Designing a minibinder for a CopG-family protein

A tryptophan sits among the loops of the site considered here, with a phenylalanine nearby and a helix bearing two arginines. The target is a ribbon-helix-helix protein of the CopG family from Acidaminobacter, possibly just one domain of it.

Target sequence: MSKSIISLVLSDSIISKVDRESARTGKSRSQLIDDLLARHFGIDLPSIRFSEIVGMINERMAMLHTVSVLQDGADNAVEFRTALTYRYQPKILFQIQFSMMDHWLTATLRVSTRTTSSALLSLLKDFFIRLDSMEVMMLHEARRSGKMSTVLPAPLTVEAWDKVKFSATDLGRAPMTAFDGTRFIRRYSFNALETASEEVAEQMLNACKWINRGLNLYFGKAEGGPGFETALERLHVELLQANP

Starting minibinder: MSEYEKELKEIAEYIDEKGEEIDDDEEVIRLAKQLKKLMKNAKDEEQRQQVFVAYRYLLYLYWKRKNR

Computed backbone of the complex, before any changes:
């Protein structure tokens, strides 16, 4: 949300209370007044909103027996680890970090593993290429049919638009998932003015469930062998039915 | 229909109909730049999503062609 400068005339007793609170919290006069007015008018502040979203995700993840929630004290981040406990057992770390610029709320999802095995990383790259391709085709069909609101959220990265170089080399990057050498990165963008915290939490939880279930399917199908894409399509339908 | 909505519809339909036939990198780059301008001028989330999906499909078609 953009900010403007204004001049205010306030009673001395109000200013005294604001200054006392400023000293106690370390917030400026302007920030305190902005926080108070935002609360009064029902405008969600980023920090309060992040805490709400994180709390909802943590609560629901804590109910899953196959997930270890990692509390790190940050009020804008969620971390949890899953174990792929059958046939192939990499431990996968999921990290979601929330940020806001203007009215855009961005969820940055990072998926990683402790291993430096080039073979495992190649399999994870193959998985994300296949997942991204499926998501592109689902979004494309939804756009053509006018039903975009019925698909799972795919990464919508406003930041990526500003950083995309329009050369043949950059155009060879099809997937929505970036890889930085150690982590797979997906960014989800929400209009904070139009999207409730509950919806953001639900969509990010579903994105993690989509990826986690896809990983279990990929490694359970002998590293994405025949039938993986068909099973992934079925998973998509199941997730849409769970979140009508 | 606004001029924006007409331009978005036209470029999205062009990509849908002709995208798999485009073998000129310069044309793909031109279309991508046009979509970037549409993104900057979008008025709401619906328009941004429409532009984003068209852009992703264009890149997917380019990537698929390059990896055949």
């Amino acid at each position: 949300m953009s900010k403007s400068i204004i001049s205010l005339v306030l009673s001395d007793s109000i200013i005294s209370k604001v200054d006392r609170e400023s000293a106690r919290t370390g917030k400026s006069r302007s920030q305190l007044i902005d926080d108070l007015l935002a609360r009064h008018f029902g405008i969600d502040l980023p920090s309060i909103r992040f805490s709400e979203i994180v709390g909802m995700i943590n609560e629901r993840m804590a109910m899953l027996h196959t997930v270890s929630v990692l509390q790190d004290g940050a009020d804008n981040a969620v971390e949890f680890r899953t174990a792929l406990t059958y046939r192939y057992q990499p431990k996968i770390l999921f990290q979601i970090q929330f940020s806001m610029m203007d009215h855009w709320l961005t969820a940055t999802l990072r998926v990683s593993t402790r291993t430096t095995s080039s073979a495992l990383l190649s399999l994870l790259k193959d998985f994300f290429i296949r997942l991204d391709s499926m998501e592109v085709m689902m979004l494309h069909e939804a756009r053509r049919s006018g039903k975009m609101s019925t698909v799972l959220p795919a990464p919508l990265t406003v930041e990526a638009w500003d950083k995309v170089k329009f050369s043949a080399t950059d155009l060879g990057r099809a997937p929505m998932t970036a890889f930085d050498g150690t982590r797979f990165i997906r960014r989800y963008s929400f209009n904070a003015l139009e999207t409730a915290s509950e919806e953001v939490a639900e969509q990010m939880l579903n994105a993690c469930k989509w990826i986690n279930r896809g990983l279990n399917l990929y490694f359970g199908k002998a590293e994405g062998g025949p039938g993986f894409e068909t099973a992934l399509e079925r998973l998509h339908v199941e997730l849409l039915q769970a979140n009508p | 229909m606004s001029e924006y909505e007409k331009e978005l519809k036209e470029i999205a339909e062009y990509i849908d109909e002709k995208g798999e036939e485009i073998d000129d990198d310069e044309e793909v780059i031109r279309l991508a730049k046009q979509l970037k301008k549409l993104m900057k001028n979008a008025k709401d989330e619906e328009q941004r999503q429409q532009v984003f999906v068209a852009y992703r499909y264009l890149l997917y078609l380019y990537w698929k062609r390059k990896n055949r």

All structures and binding effects here are computed, and none has been tested experimentally.

The binder has 68 residues, and every residue numbered above 100 is the target's. Initially, binder helix 2 lies against the target's W161 and F166, helix 3 runs across the site, and helix 1 reaches the arginines, R143 and R144. Each design is made from, and compared with, the best so far, called the template.

1. With A12K+L59M, would the binder hold the target more firmly? Prediction: no, far less firmly. No reliable pose emerges. A12 only grazes the target's R143, so lysine may bring like charges together, while methionine may fit less well than L59 against L171. Either mutation could be responsible.

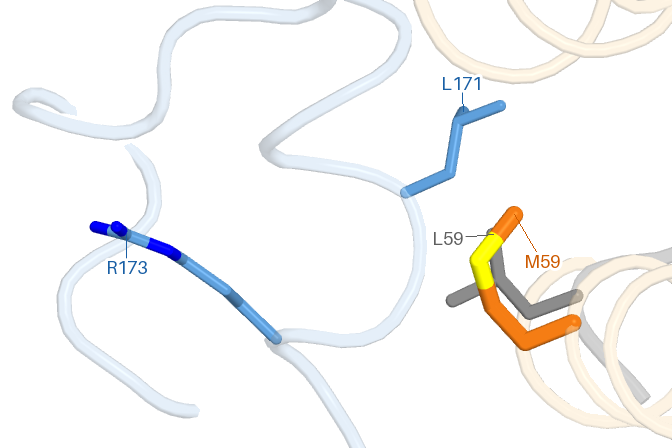
L59M near the target's L171 and R173, with the old side chain gray, the new one orange and target residues blue. Only one of the repeated predictions is pictured each time, with dashes for its possible hydrogen bonds; the text goes by what most predictions agree on, which may be fewer bonds.

2. Is the L35P+Y60F variant going to bind worse? Prediction: yes, much worse. The model cannot place it with confidence. L35 hardly reaches the target's W161, but proline there probably disrupts helix 2. The other mutation removes the hydroxyl from Y60, which lies against S133, V136 and M137.

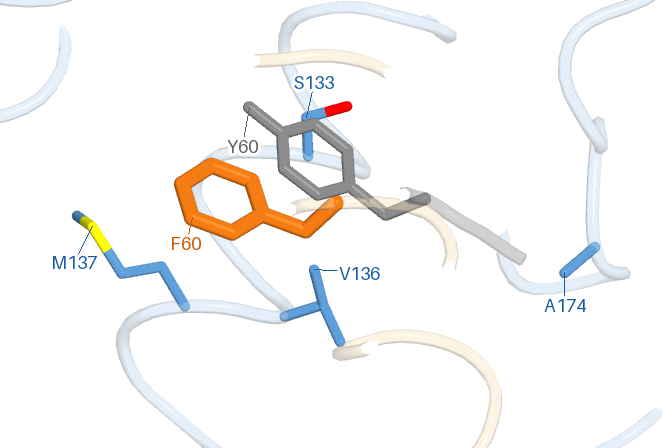
Y60F beside the target's S133, V136 and M137.

3. Would E45K+F52Y outcompete the template? Prediction: yes, plausibly it would. On helix 3, E45 rests on the target's W104, whereas K45 forms a salt bridge with E199. Binder R48 also trades W104 for a salt bridge, with E194. Y52 keeps the phenylalanine's contacts with P155 and L156, though not W161 in this model. Better charge pairing is a likely explanation, but neither mutation is tested alone. Both enter the template.

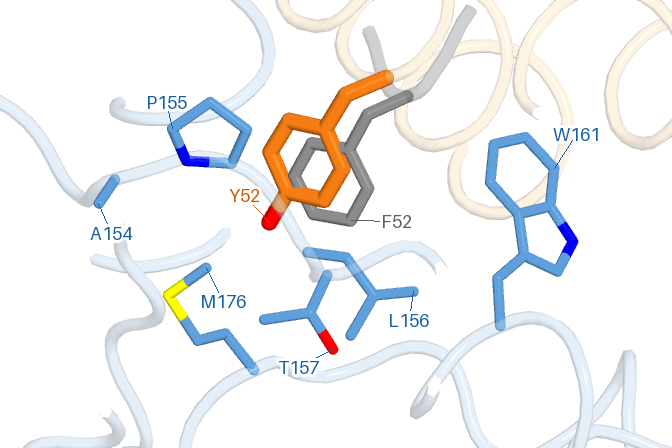
F52Y among the target's P155, L156 and W161.

4. Should D16Y be kept when maturing affinity? Prediction: no, it seems to undermine binding severely. D16, on helix 1, forms salt bridges with the target's R143 and R144, and with tyrosine there is no dependable pose. A bulky, neutral ring apparently cannot replace that negative charge.

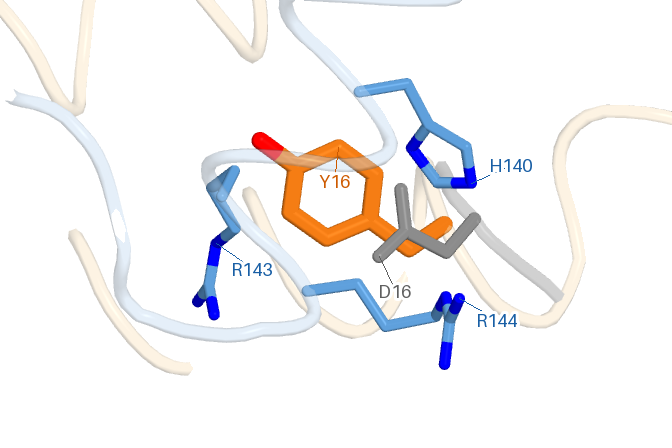
D16Y facing the target's H140, R143 and R144.

5. Would Y52F+W63F give the binder a firmer grip? Prediction: no, a weaker one. F52 still meets the target's P155 and L156 and adds M176. Near the end of helix 3, however, F63 exchanges the tryptophan's contacts with I129, A174 and P175 for G172 and R173, and binder L59 loses L171. The smaller ring or the missing hydroxyl could account for the loss.

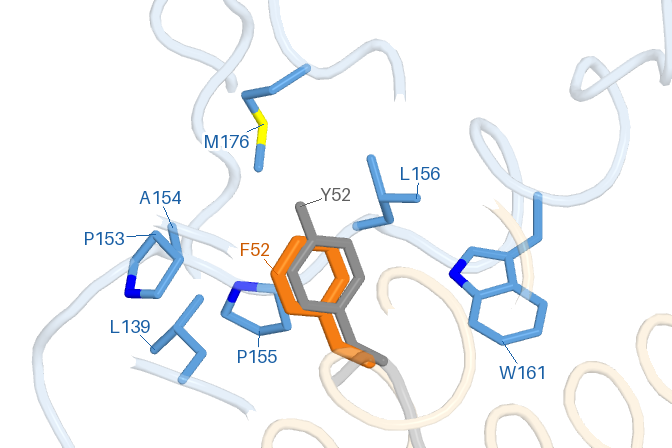
Y52F near the target's P155, L156 and M176.

6. Does I29S+L59E bind worse than the template? Prediction: yes, far worse. I29, on helix 2, nestles against the target's F166, S167 and L171, whereas serine only brushes that loop. E59 still reaches L171 but sets a charge against a nonpolar side chain. Both mutations plausibly weaken the same hydrophobic patch.

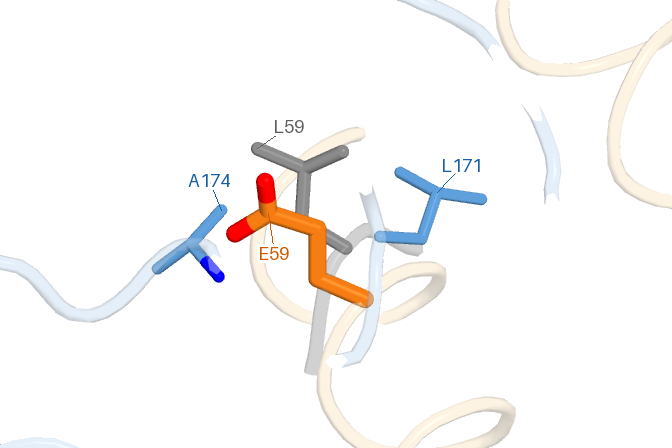
L59E beside the target's L171 and A174.

7. Could Q49L+Y60F beat the template to the target? Prediction: no, it would plausibly lose. L49 settles against the target's M148, which glutamine only skims, and F60 retains S133, V136 and M137. These contacts do not explain the decline. Since Y60F allows a pose here, proline looks the likelier cause of the collapse in design 2.

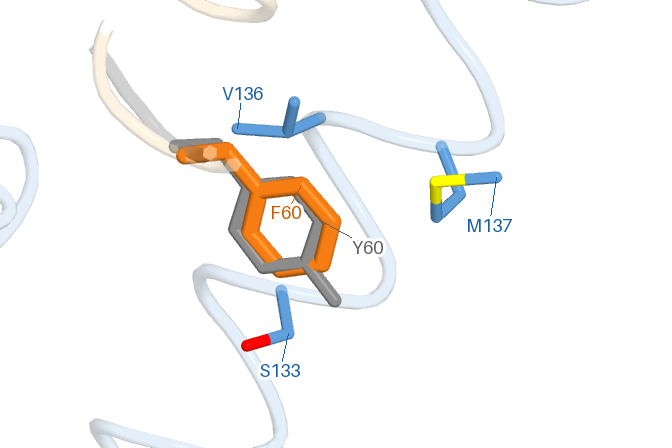
Y60F against the target's S133, V136 and M137.

8. Does V53A belong in an affinity-maturation round? Prediction: yes, it seems to boost binding. In the middle of helix 3, alanine touches the target's L139 and R143 just as valine does, and neighboring binder Y52 now reaches L139 too. The smaller side chain may let the helix sit more snugly. V53A joins the template.

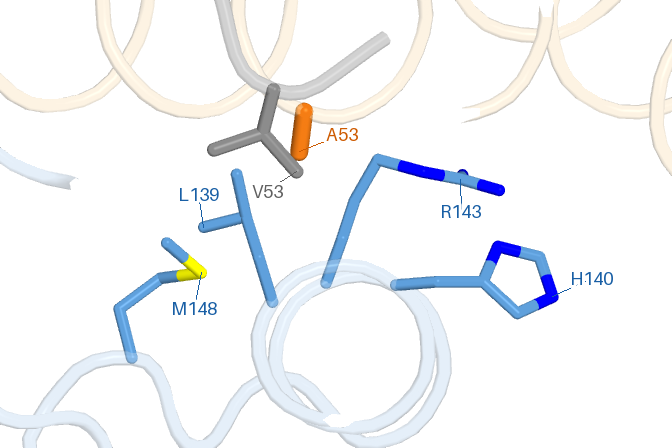
V53A near the target's L139, R143 and M148.

9. Would the binder hold on more tightly with Y57Q? Prediction: no, much less tightly. Y57, a turn further along helix 3, lies against the target's H140. Glutamine leaves the model without a convincing pose, suggesting that the broad aromatic face matters.

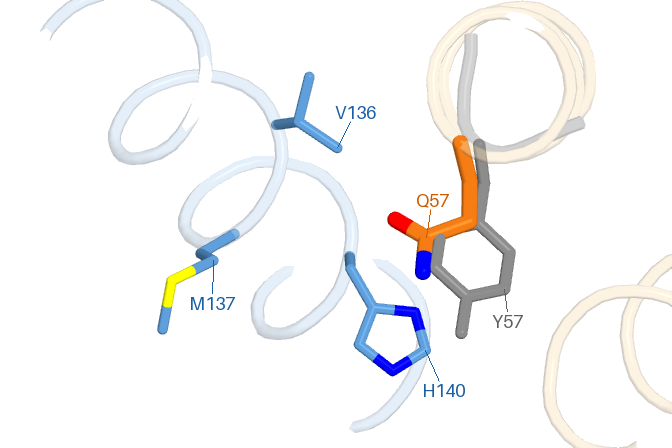
Y57Q near the target's V136, M137 and H140.

10. Is Y57H going to be the poorer binder? Prediction: yes, by a wide margin. Histidine keeps the contact with the target's H140, and binder Q50 gains one with R143, so no lost contact explains the result. Perhaps a smaller, more polar ring covers this surface less well than tyrosine.

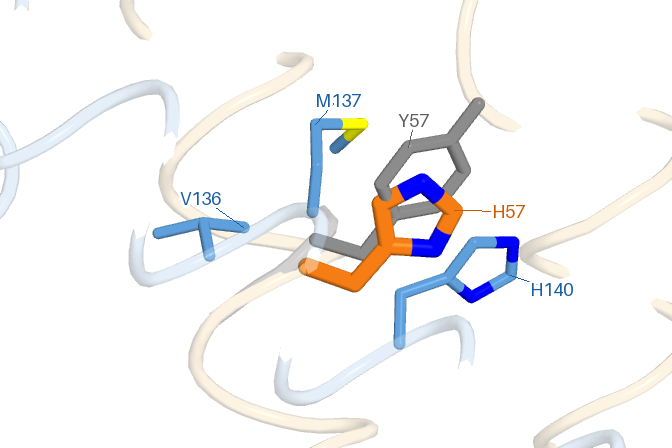
Y57H with the target's V136, M137 and H140.

11. Would Q49R+L59Y win a contest with the template? Prediction: plausibly not; they look evenly matched. R49 turns a glancing contact with the target's M148 into packing and a backbone hydrogen bond. Y59 keeps leucine's contact with L171, adds D170 and P175, and hydrogen-bonds to the D170 backbone. The cost of taking polar groups out of water may offset these gains. The template stays.

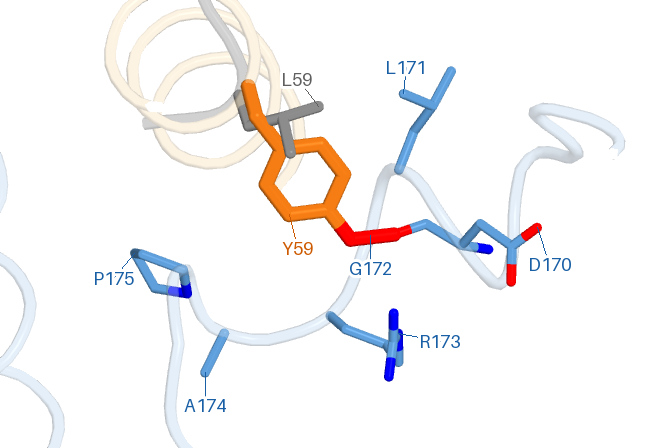
L59Y beside the target's D170, L171 and P175.

12. Is Y55F+Y60R worth keeping for affinity? Prediction: yes, it appears to strengthen binding. F55 keeps tyrosine's contacts with the target's W161 and F166 and adds L171, nonpolar surroundings that should suit a ring without a hydroxyl. R60 still lies along V136 and M137 but now hydrogen-bonds to S133, a good match for a long chain with a polar tip. The credit cannot be divided, and both mutations pass into the template.

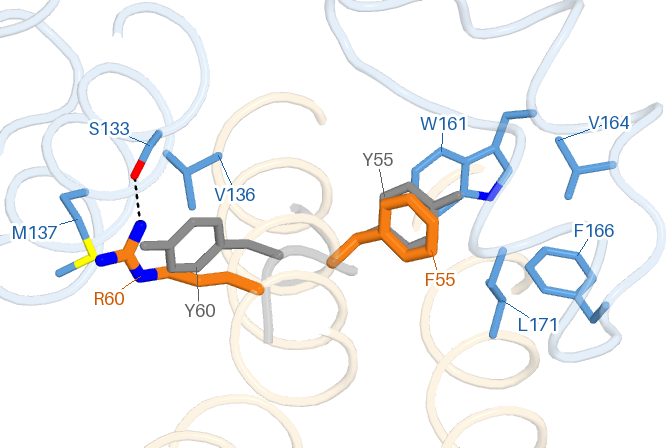
Y55F and Y60R with the target's S133, V136, M137, W161, F166 and L171.

13. Given A53D+R60E, would the binder attach more firmly? Prediction: no, far less firmly. No trustworthy pose is found. Aspartate puts a charge where A53 fits against the target's L139, which nearby R143 may not make up for. Glutamate is shorter than R60 and cannot donate its hydrogen bond to S133. Either could be damaging.

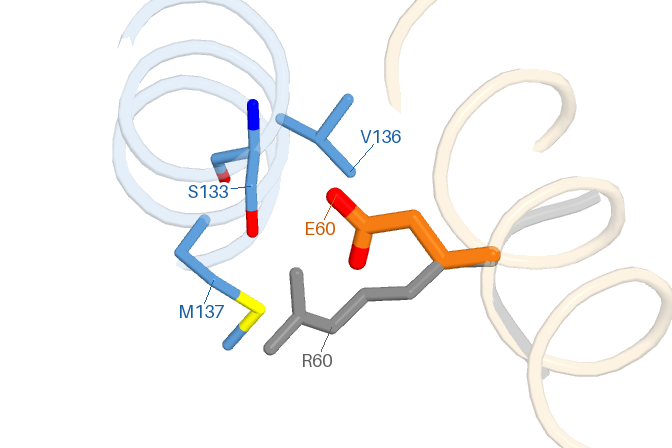
R60E, laid onto the template's pose, near the target's S133, V136 and M137.

14. Will R48Q+R56Q bind more weakly? Prediction: yes, much more weakly. On helix 3, Q48 still touches the target's W104 but loses the salt bridge with E194. Q56 still touches V136 and M176 but loses the hydrogen bond to the A174 backbone. Binder M39 and Y52 also part from W161. Glutamine seems to preserve the local packing without the arginines' reach or charge.

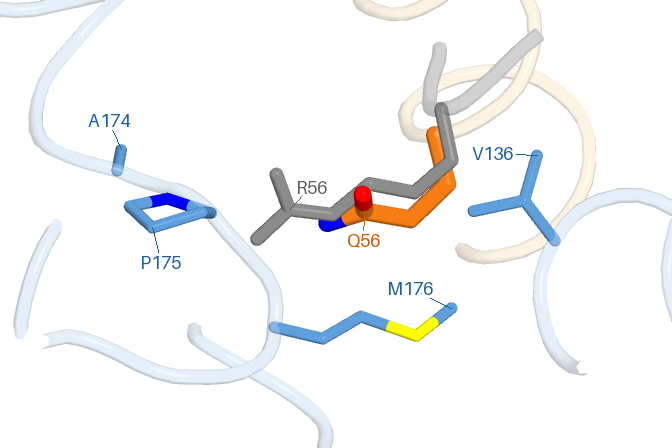
R56Q among the target's V136, A174 and M176.

15. Would E46P+A53K displace the template from the target? Prediction: no, it would plausibly lose badly. Its placement is uncertain. Proline replaces E46, which touches the target's M148, and may disturb the start of helix 3. Lysine brings bulk and positive charge to the close contact with L139 and R143, so crowding and repulsion are also possible.

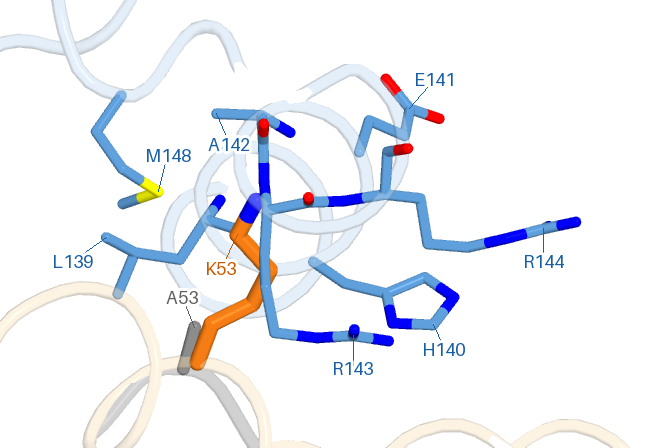
A53K, laid onto the template's pose, near the target's L139, R143 and M148.

16. Should L35A+K43Y go forward to improve affinity? Prediction: no, it seems to harm binding greatly. A35 loses leucine's faint contact with the target's W161, while Y43, in a binder loop, only grazes E194, as lysine does. Yet the whole pose shifts, and binder A12, I29 and K33 lose contacts with R143, S167 and F166, respectively. L35 may support the binder's own fold, or K43's charge may help near E194.

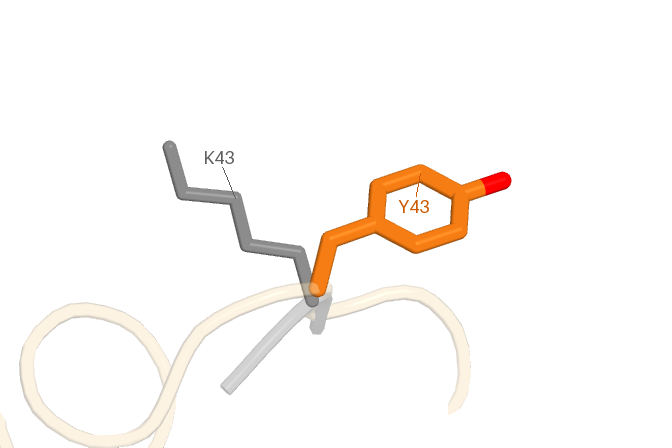
K43Y, with no target residue close enough to be drawn.

The best overall is design 12, which carries E45K+F52Y+V53A+Y55F+Y60R. It has a confidently modeled interface and is predicted to bind far better than the starting minibinder.

Final sequence: MSEYEKELKEIAEYIDEKGEEIDDDEEVIRLAKQLKKLMKNAKDKEQRQQVYAAFRYLLRLYWKRKNR

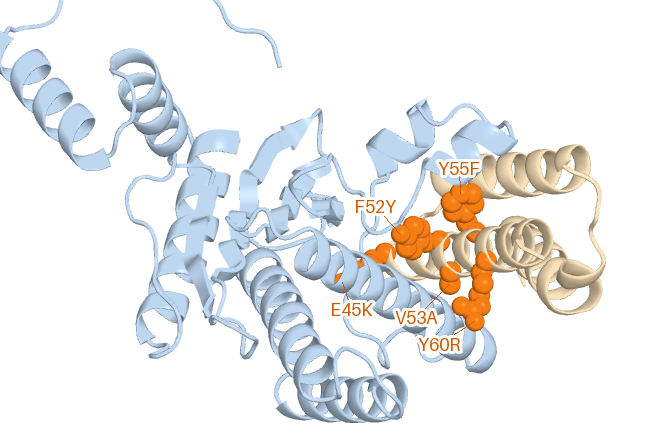
The final complex, with the target pale blue, the binder pale orange and the side chains that differ from the start as orange spheres.

What does this target want from a binder? The clearest preferences in the predictions come from single mutations: aspartate at binder position 16 facing the target's R143 and R144, a small alanine at 53 against L139, and tyrosine at 57 against H140.

Paired mutations support the rest more tentatively. The predictions favor covering the target's W161, F166 and L171 with nonpolar side chains such as binder I29, F55 and L59, with Y52 against P155 and L156 and W63 near G172. They also favor long, basic side chains: K45 and R48 for the target's E199 and E194, R56 for the A174 backbone, and R60 for S133.

They argue against proline in the binder's helices, charge at 53, acids at 59 or 60, and smaller polar replacements for Y57. Even residues that hardly meet the target, such as binder L35 and K43, deserve care, and extra contacts alone do not guarantee better predicted binding.